Student: The target is an anticodon-binding domain-containing protein from Rhodobacterales: MAQMTAALVREQGVTFAVVIVKNHVVQSQQQSTATIRAVSASLGCPLVVLMGETNKQLRGNRSDVVRFVANLNPARLPWKKWTV

The starting nanobody, numbered sequentially along its chain, is: QVQLQESGGGLVQAGGSLRLSCKASGITFSRYRMTWYRQAPGKERELVALISRGGNTATVDSVKGRFTISRDNVQNTVYLEMNNLKPEDTAVYYCNALTDYGRENYWGQGTQVTVSS

This is the structural model for those sequences.
């Protein structure tokens, strides 16, 4: 069973997930795309933002959501550890 | 009109089990992600487990191995099987139905779970 640290967020009627990944995942377009698809299927949430564990780099599948997350304080997100 | 009705809550001793149900009406149930939340007194409501339209499940780490979410799309019902219950699990449990992008967001009225030591 896979584990992930994720925050499921609802803002202004838009629901998205922010997921902590290893830095190399967000640094690779190919790995980011595959991970976004897997997370989206696992959480049933089509809008996903990946955040690098230490570099905090963002990659996501909708640019306005990525920009919104870029302006948040990550410490205030509702992080939970999930088993999928 | 949309209704989500939770049931199956109650008082149990630590180590016990409960099975919560949430029956939906007024929606095309198979089109919704279903989620269980809980809220303990004085605390914020928190996600516990979810099940996607396709049946993929996710659970928070604090209930890993103890809680199992499932759905029956014929009976329009989502379940939460809770085993090895602890006093920390005491809360009102809410059922939530959400479309993929969150445009439709429905809540039940909640069912109380109380776990005594």
């Amino acid at each position: 069973m896979a584990q992930m640290t994720a925050a499921l967020v609802r803002e202004q009627g838009v629901t998205f997930a922010v997921v902590i990944v290893k830095n190399h995942v967000v640094q690779s377009q190919q790995q980011s795309t595959a991970t976004i698809r897997a997370v989206s299927a696992s959480l049933g949430c089509p809008l996903v933002v990946l955040m690098g564990e230490t570099n905090k780099q963002l990659r996501g599948n909708r640019s306005d959501v990525v920009r919104f997350v870029a302006n948040l304080n990550p410490a205030r997100l509702p992080w939970k550890k999930w088993t999928v | 009109q949309v209704q989500l009705q939770e049931s199956g809550g109650g008082l149990v001793q630590a180590g016990g089990s409960l099975r919560l149900s949430c029956k939906a009406s007024g929606i095309t149930f198979s089109r919704y992600r279903m989620t269980w939340y809980r809220q303990a007194p004085g605390k914020e409501r928190e996600l516990v487990a979810l099940i996607s339209r396709g049946g993929n499940t996710a659970t928070v780490d604090s209930v890993k191995g103890r809680f199992t979410i499932s759905r029956d799309n014929v009976q329009n019902t989502v379940y939460l099987e809770m085993n090895n219950l602890k006093p920390e699990d005491t809360a009102v449990y809410y059922c939530n139905a959400l479309t993929d992008y969150g445009r439709e967001n429905y809540w039940g009225q909640g069912t109380q779970v109380t776990v005594s030591s």

How does it sit?

Tutor: The structures and binding changes here are a computational model's predictions, not observations. The binder's L47, L50, A58 and V60 gather around target W82, while its T59 and D61 pair backbones with target T83 and K81. Binder E46 forms a salt bridge with target K80. CDR3 lies against target R10, T15, P46 and L47.

Student: What does L98->G do to the binder?

Tutor: It scores far below the start. L98 in CDR3 rests against target T15, and the mutant has no reliable placement. Glycine probably gives up that contact and loosens the loop.

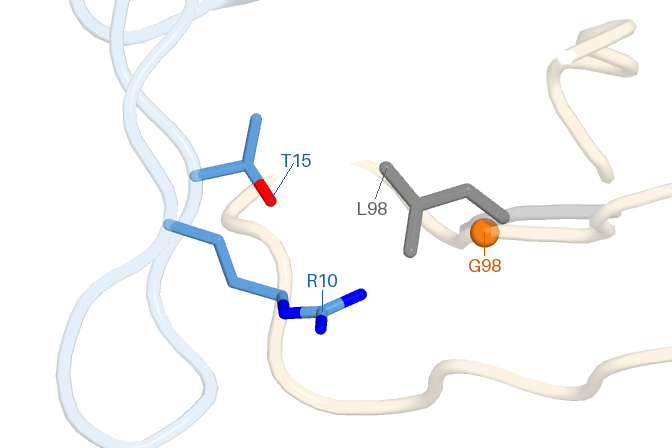
L98->G near target R10 and T15, with the old side chain gray, the new one orange and target residues blue. Dashes in these pictures mark polar contacts in a single prediction; the text goes by what most predictions agree on, which may be fewer bonds.

Student: And S52->T, in CDR2?

Tutor: Predicted affinity increases. Serine only grazes target A41 and G44, whereas threonine packs against L43 and G44. Its extra methyl plausibly fills a small gap at the end of the target's helix. This mutant becomes the working design.

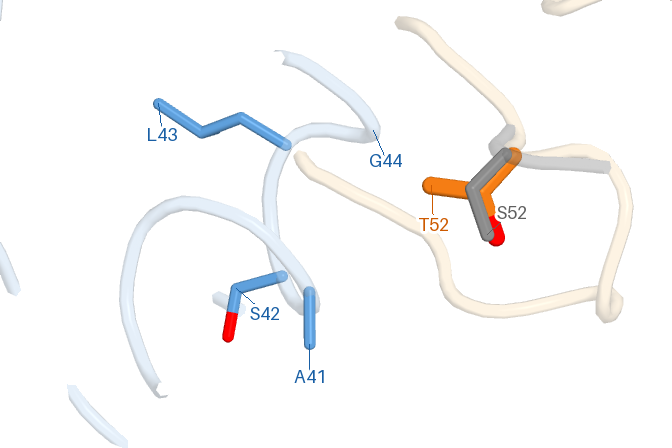
S52->T beside target A41, S42, L43 and G44.

Student: How does Y101->L compare with that?

Tutor: It is a large predicted loss. The CDR3 tyrosine lies against target P46 and L47; with leucine, the complex becomes uncertain. Aromatic rings stack well on proline, which leucine may be unable to imitate.

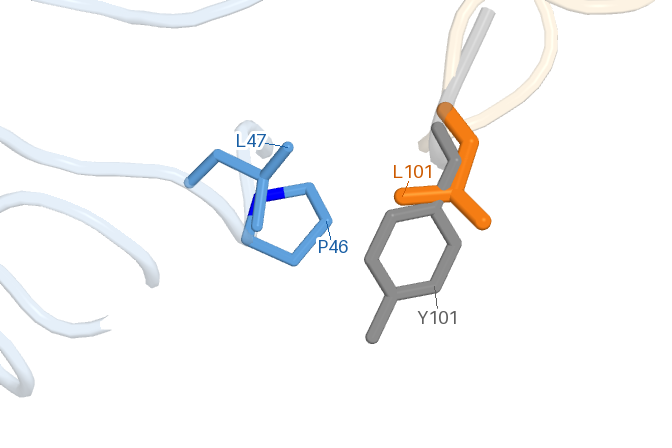
Y101->L with target P46 and L47.

Student: What about its neighbor, D100->T?

Tutor: That is far inferior by the score. D100 touches target P46, and no dependable arrangement emerges with threonine. Aspartate might help shape CDR3, but this contact alone doesn't explain the drop.

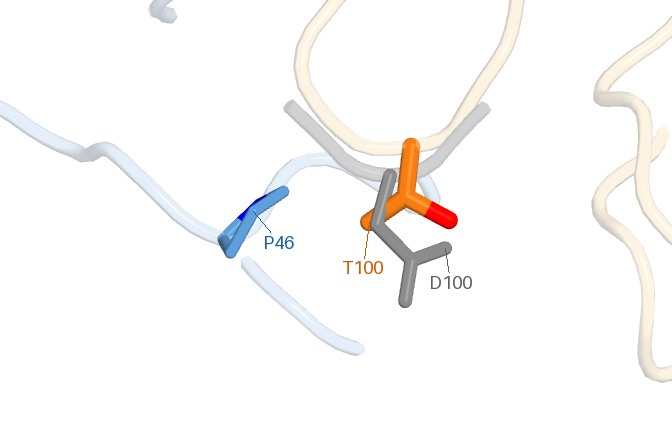
D100->T next to target P46.

Student: Does T59->S matter?

Tutor: It is expected to hurt. Both residues make the same backbone pairing from CDR2 to target T83, so the contacts offer no explanation. Threonine's greater preference for strands may steady that pairing.

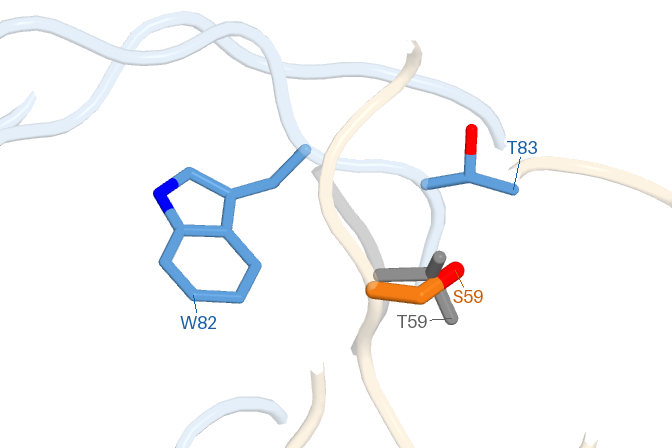
T59->S alongside target W82 and T83.

Student: What happens with L50->Y?

Tutor: Predicted affinity decreases sharply. L50 in CDR2 nestles against target L43 and W82, and the model cannot place the tyrosine mutant with confidence. The ring may be too bulky for this hydrophobic spot.

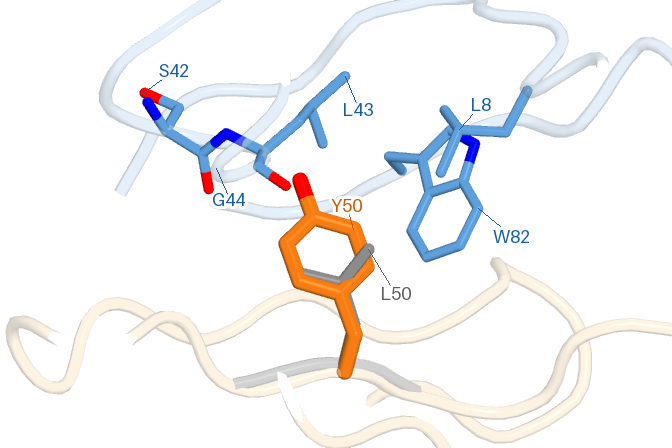
L50->Y, overlaid on the earlier design's pose, with target L8, L43 and W82.

Student: And L98->W?

Tutor: It scores far below the working design. Leucine's contact with target T15 gives way to an uncertain binding mode. With glycine also faring badly, I suspect the position needs a side chain of moderate size.

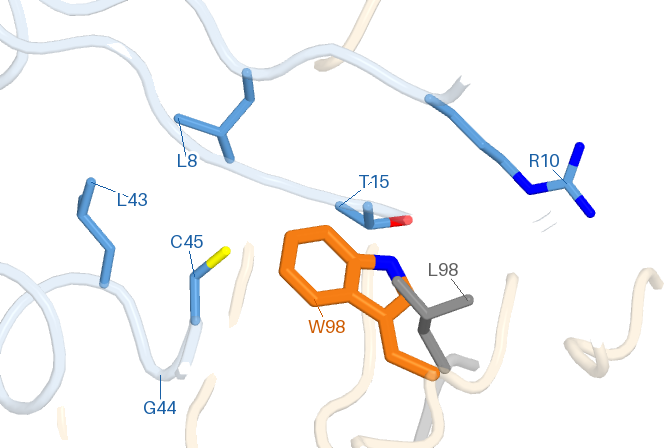
L98->W among target L8, R10, T15 and C45.

Student: How does A58->T fare?

Tutor: The predicted loss is large. This CDR2 alanine sits against target W82, and the mutant finds no convincing fit. There may be room for little more than a methyl group.

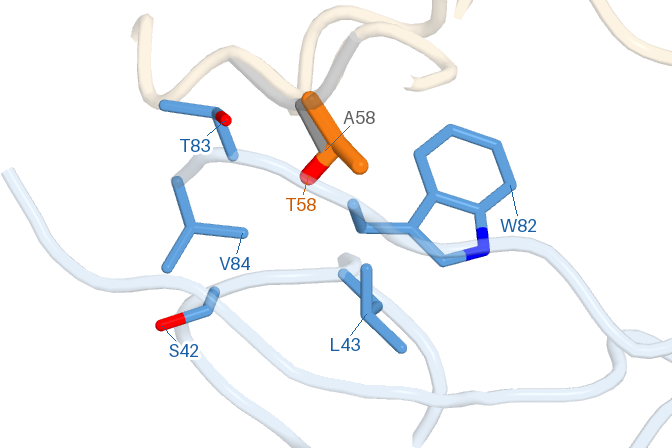
A58->T, superimposed on the earlier design's pose, near target L43, W82 and T83.

Student: What does L50->S do?

Tutor: It is expected to hurt badly. The binder's position becomes unclear, and a short, polar serine presumably cannot cover target L43 and W82 as leucine does.

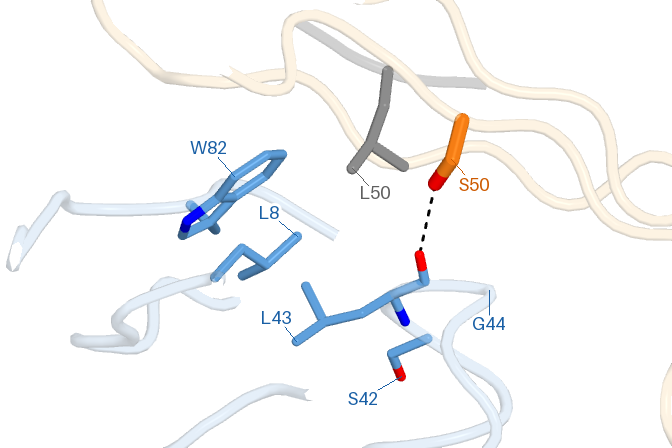
L50->S facing target L8, L43 and W82.

Student: And L50->M?

Tutor: It too is far inferior by the score, with no trustworthy complex. Methionine is hydrophobic and similar in size, but unbranched and more flexible. That suggests leucine's particular shape matters against target L43 and W82.

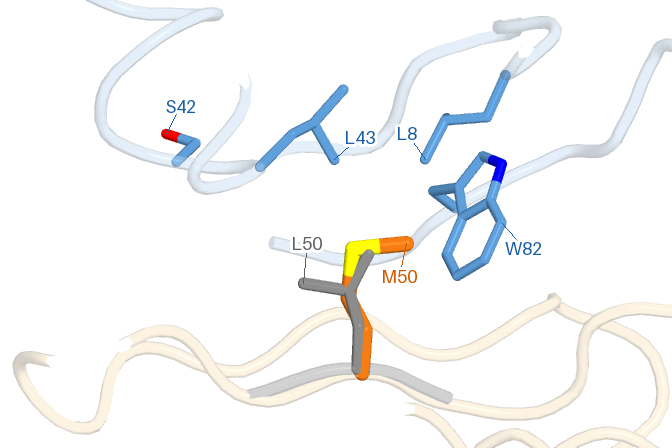
L50->M with target L8, S42, L43 and W82.

Student: What about R33->D, in CDR1?

Tutor: Predicted affinity decreases steeply. In the working design, R33 hydrogen-bonds to the backbone of target L43; the mutant's placement is unresolved. Aspartate is short and cannot donate a hydrogen bond, and its negative charge likely suits the carbonyls at a helix end poorly.

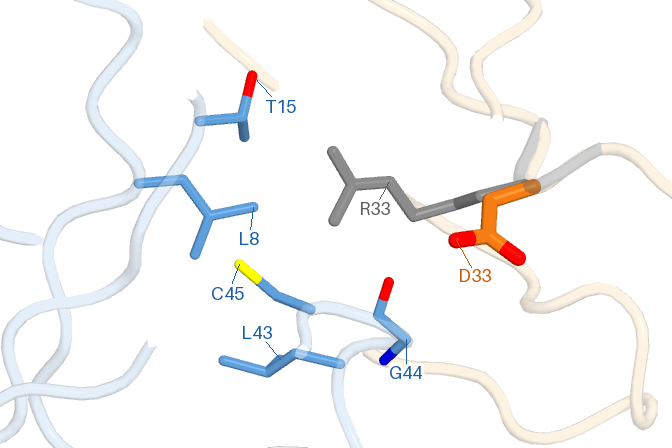
R33->D, laid over the earlier design's pose, near target L43, G44 and C45.

Student: How about A58->D?

Tutor: It scores far below the working design, and no firm binding mode replaces alanine's fit against target W82. Aspartate probably adds the cost of burying a charge to that of extra bulk.

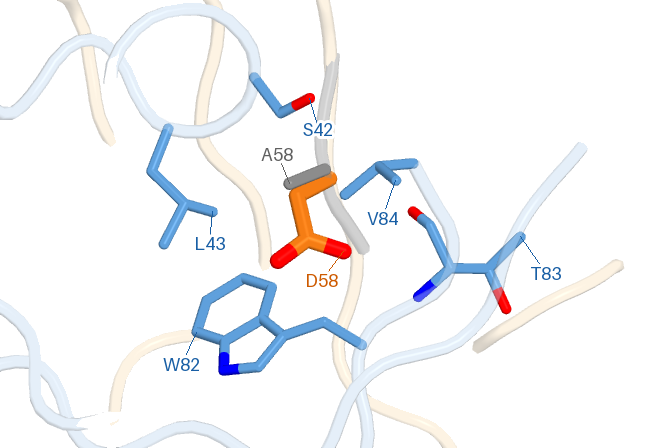
A58->D, overlaid on the earlier design's pose, beside target L43, W82 and V84.

Student: And next door, T57->D?

Tutor: That brings a large predicted loss. T57 only brushes target T83 and V84, so its contacts hardly explain why the complex becomes doubtful. Aspartate might disturb the CDR2 strand leading into the backbone pairing.

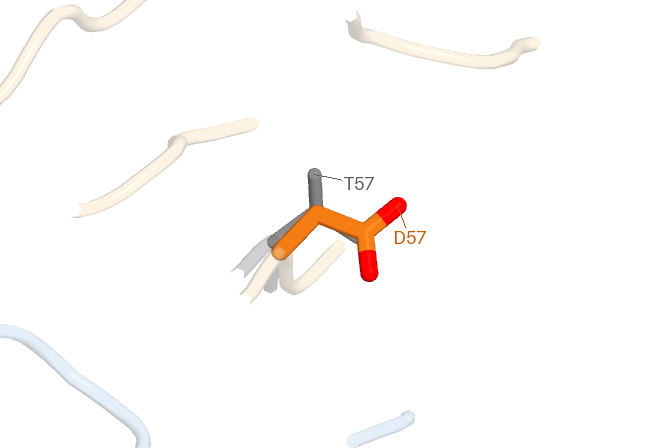
T57->D, with no target residue close enough to be drawn.

Student: What does A58->H give?

Tutor: It is expected to hurt severely. Alanine tucks against target W82, but the histidine mutant cannot be positioned reliably. All three replacements are larger and more polar, consistent with a tight, nonpolar space.

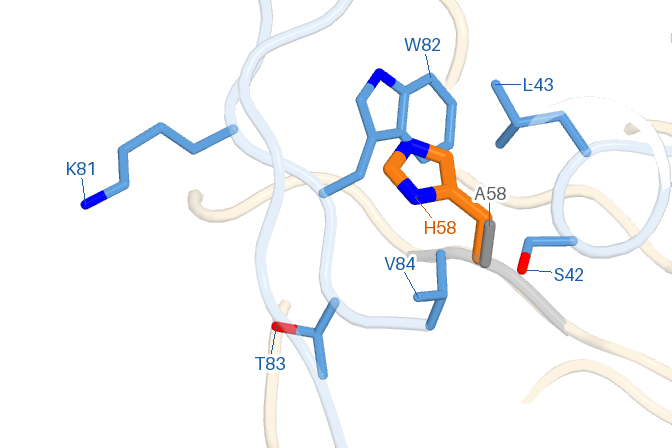
A58->H, superimposed on the earlier design's pose, with target L43, K81, W82 and T83.

Student: How does Y101->I do?

Tutor: By the score, it is far inferior. As with leucine, the fit over target P46 and L47 gives way to an uncertain complex. Hydrophobicity alone seems insufficient; tyrosine's flat ring, its hydroxyl or both may be needed.

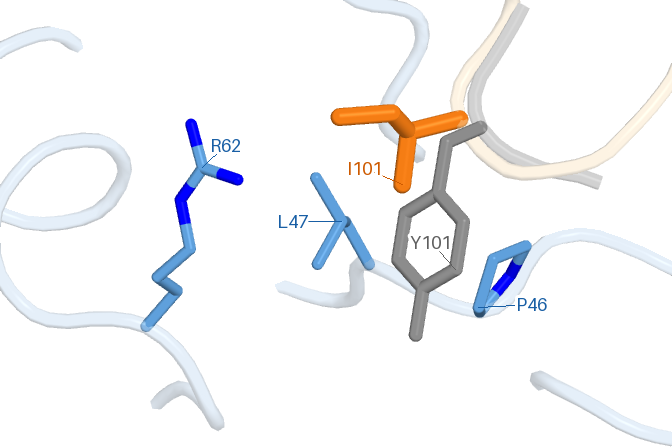
Y101->I near target P46, L47 and R62.

Student: And L98->Q?

Tutor: It is a large predicted gain. Leucine simply leans on target T15, while glutamine hydrogen-bonds to it. A medium-sized polar side chain seems a better partner for threonine. The bond from binder R33 to the target's L43 backbone is lost, but the mutant still becomes the working design, with T52 retained.

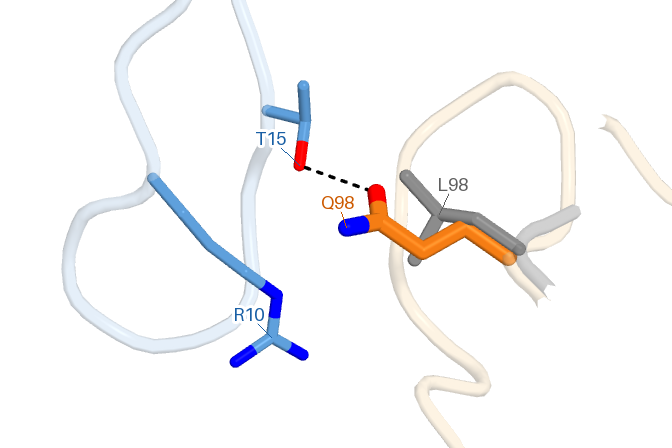
L98->Q beside target R10 and T15.

Student: What does N105->D do on that background?

Tutor: It scores above the working design. Asparagine in CDR3 packs against target R10; aspartate keeps that contact and adds a salt bridge. The shapes are nearly identical, so the complementary charge is the likely reason. This mutation is kept.

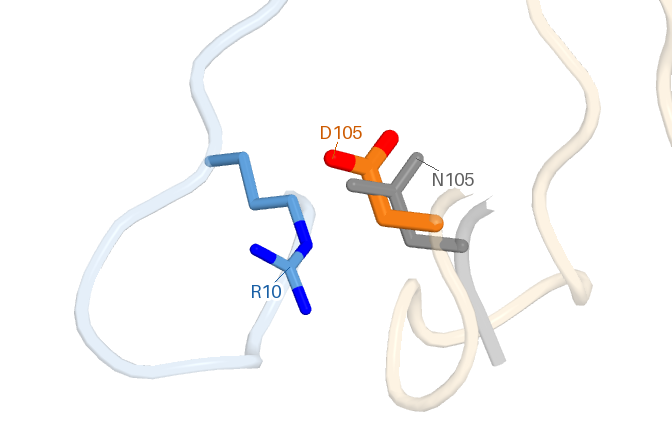
N105->D with target R10.

Student: Which design is best overall?

Tutor: The one combining S52->T, L98->Q and N105->D, which scores far above the start and has a confidently predicted interface: QVQLQESGGGLVQAGGSLRLSCKASGITFSRYRMTWYRQAPGKERELVALITRGGNTATVDSVKGRFTISRDNVQNTVYLEMNNLKPEDTAVYYCNAQTDYGREDYWGQGTQVTVSS

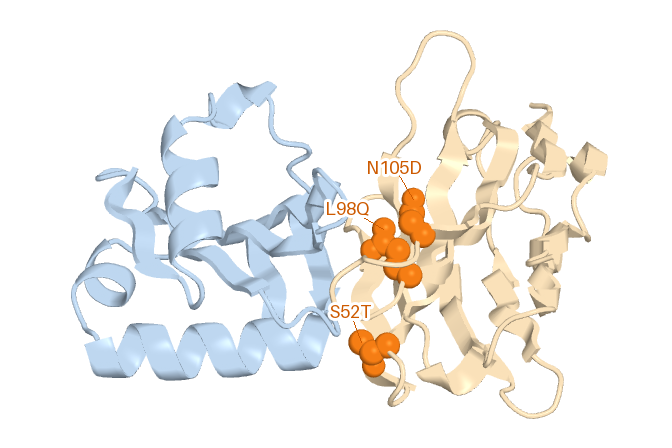
The whole final complex, with the target pale blue, the binder pale orange and the side chains that differ from the start as orange spheres.

Student: So what does this target want from a binder?

Tutor: The predictions favor a close fit around target L43 and W82, with leucine at binder position 50, alanine at 58 and threonine at 52 reaching L43 and G44. They favor threonine at 57 and 59, along the strand that pairs with target T83, and arginine at 33, which in the final model hydrogen-bonds to the backbone of target G44. Framework E46, L47, V60 and D61 also contact the target, though no mutant tests them.

In CDR3, they favor glutamine at 98 to bond with target T15, aspartate at 105 opposite target R10, and D100 and Y101 against target P46. They argue against enlarging 58, reshaping 50, putting aspartate at 33 or 57, using glycine or tryptophan at 98, and trading the ring at 101 for an aliphatic side chain.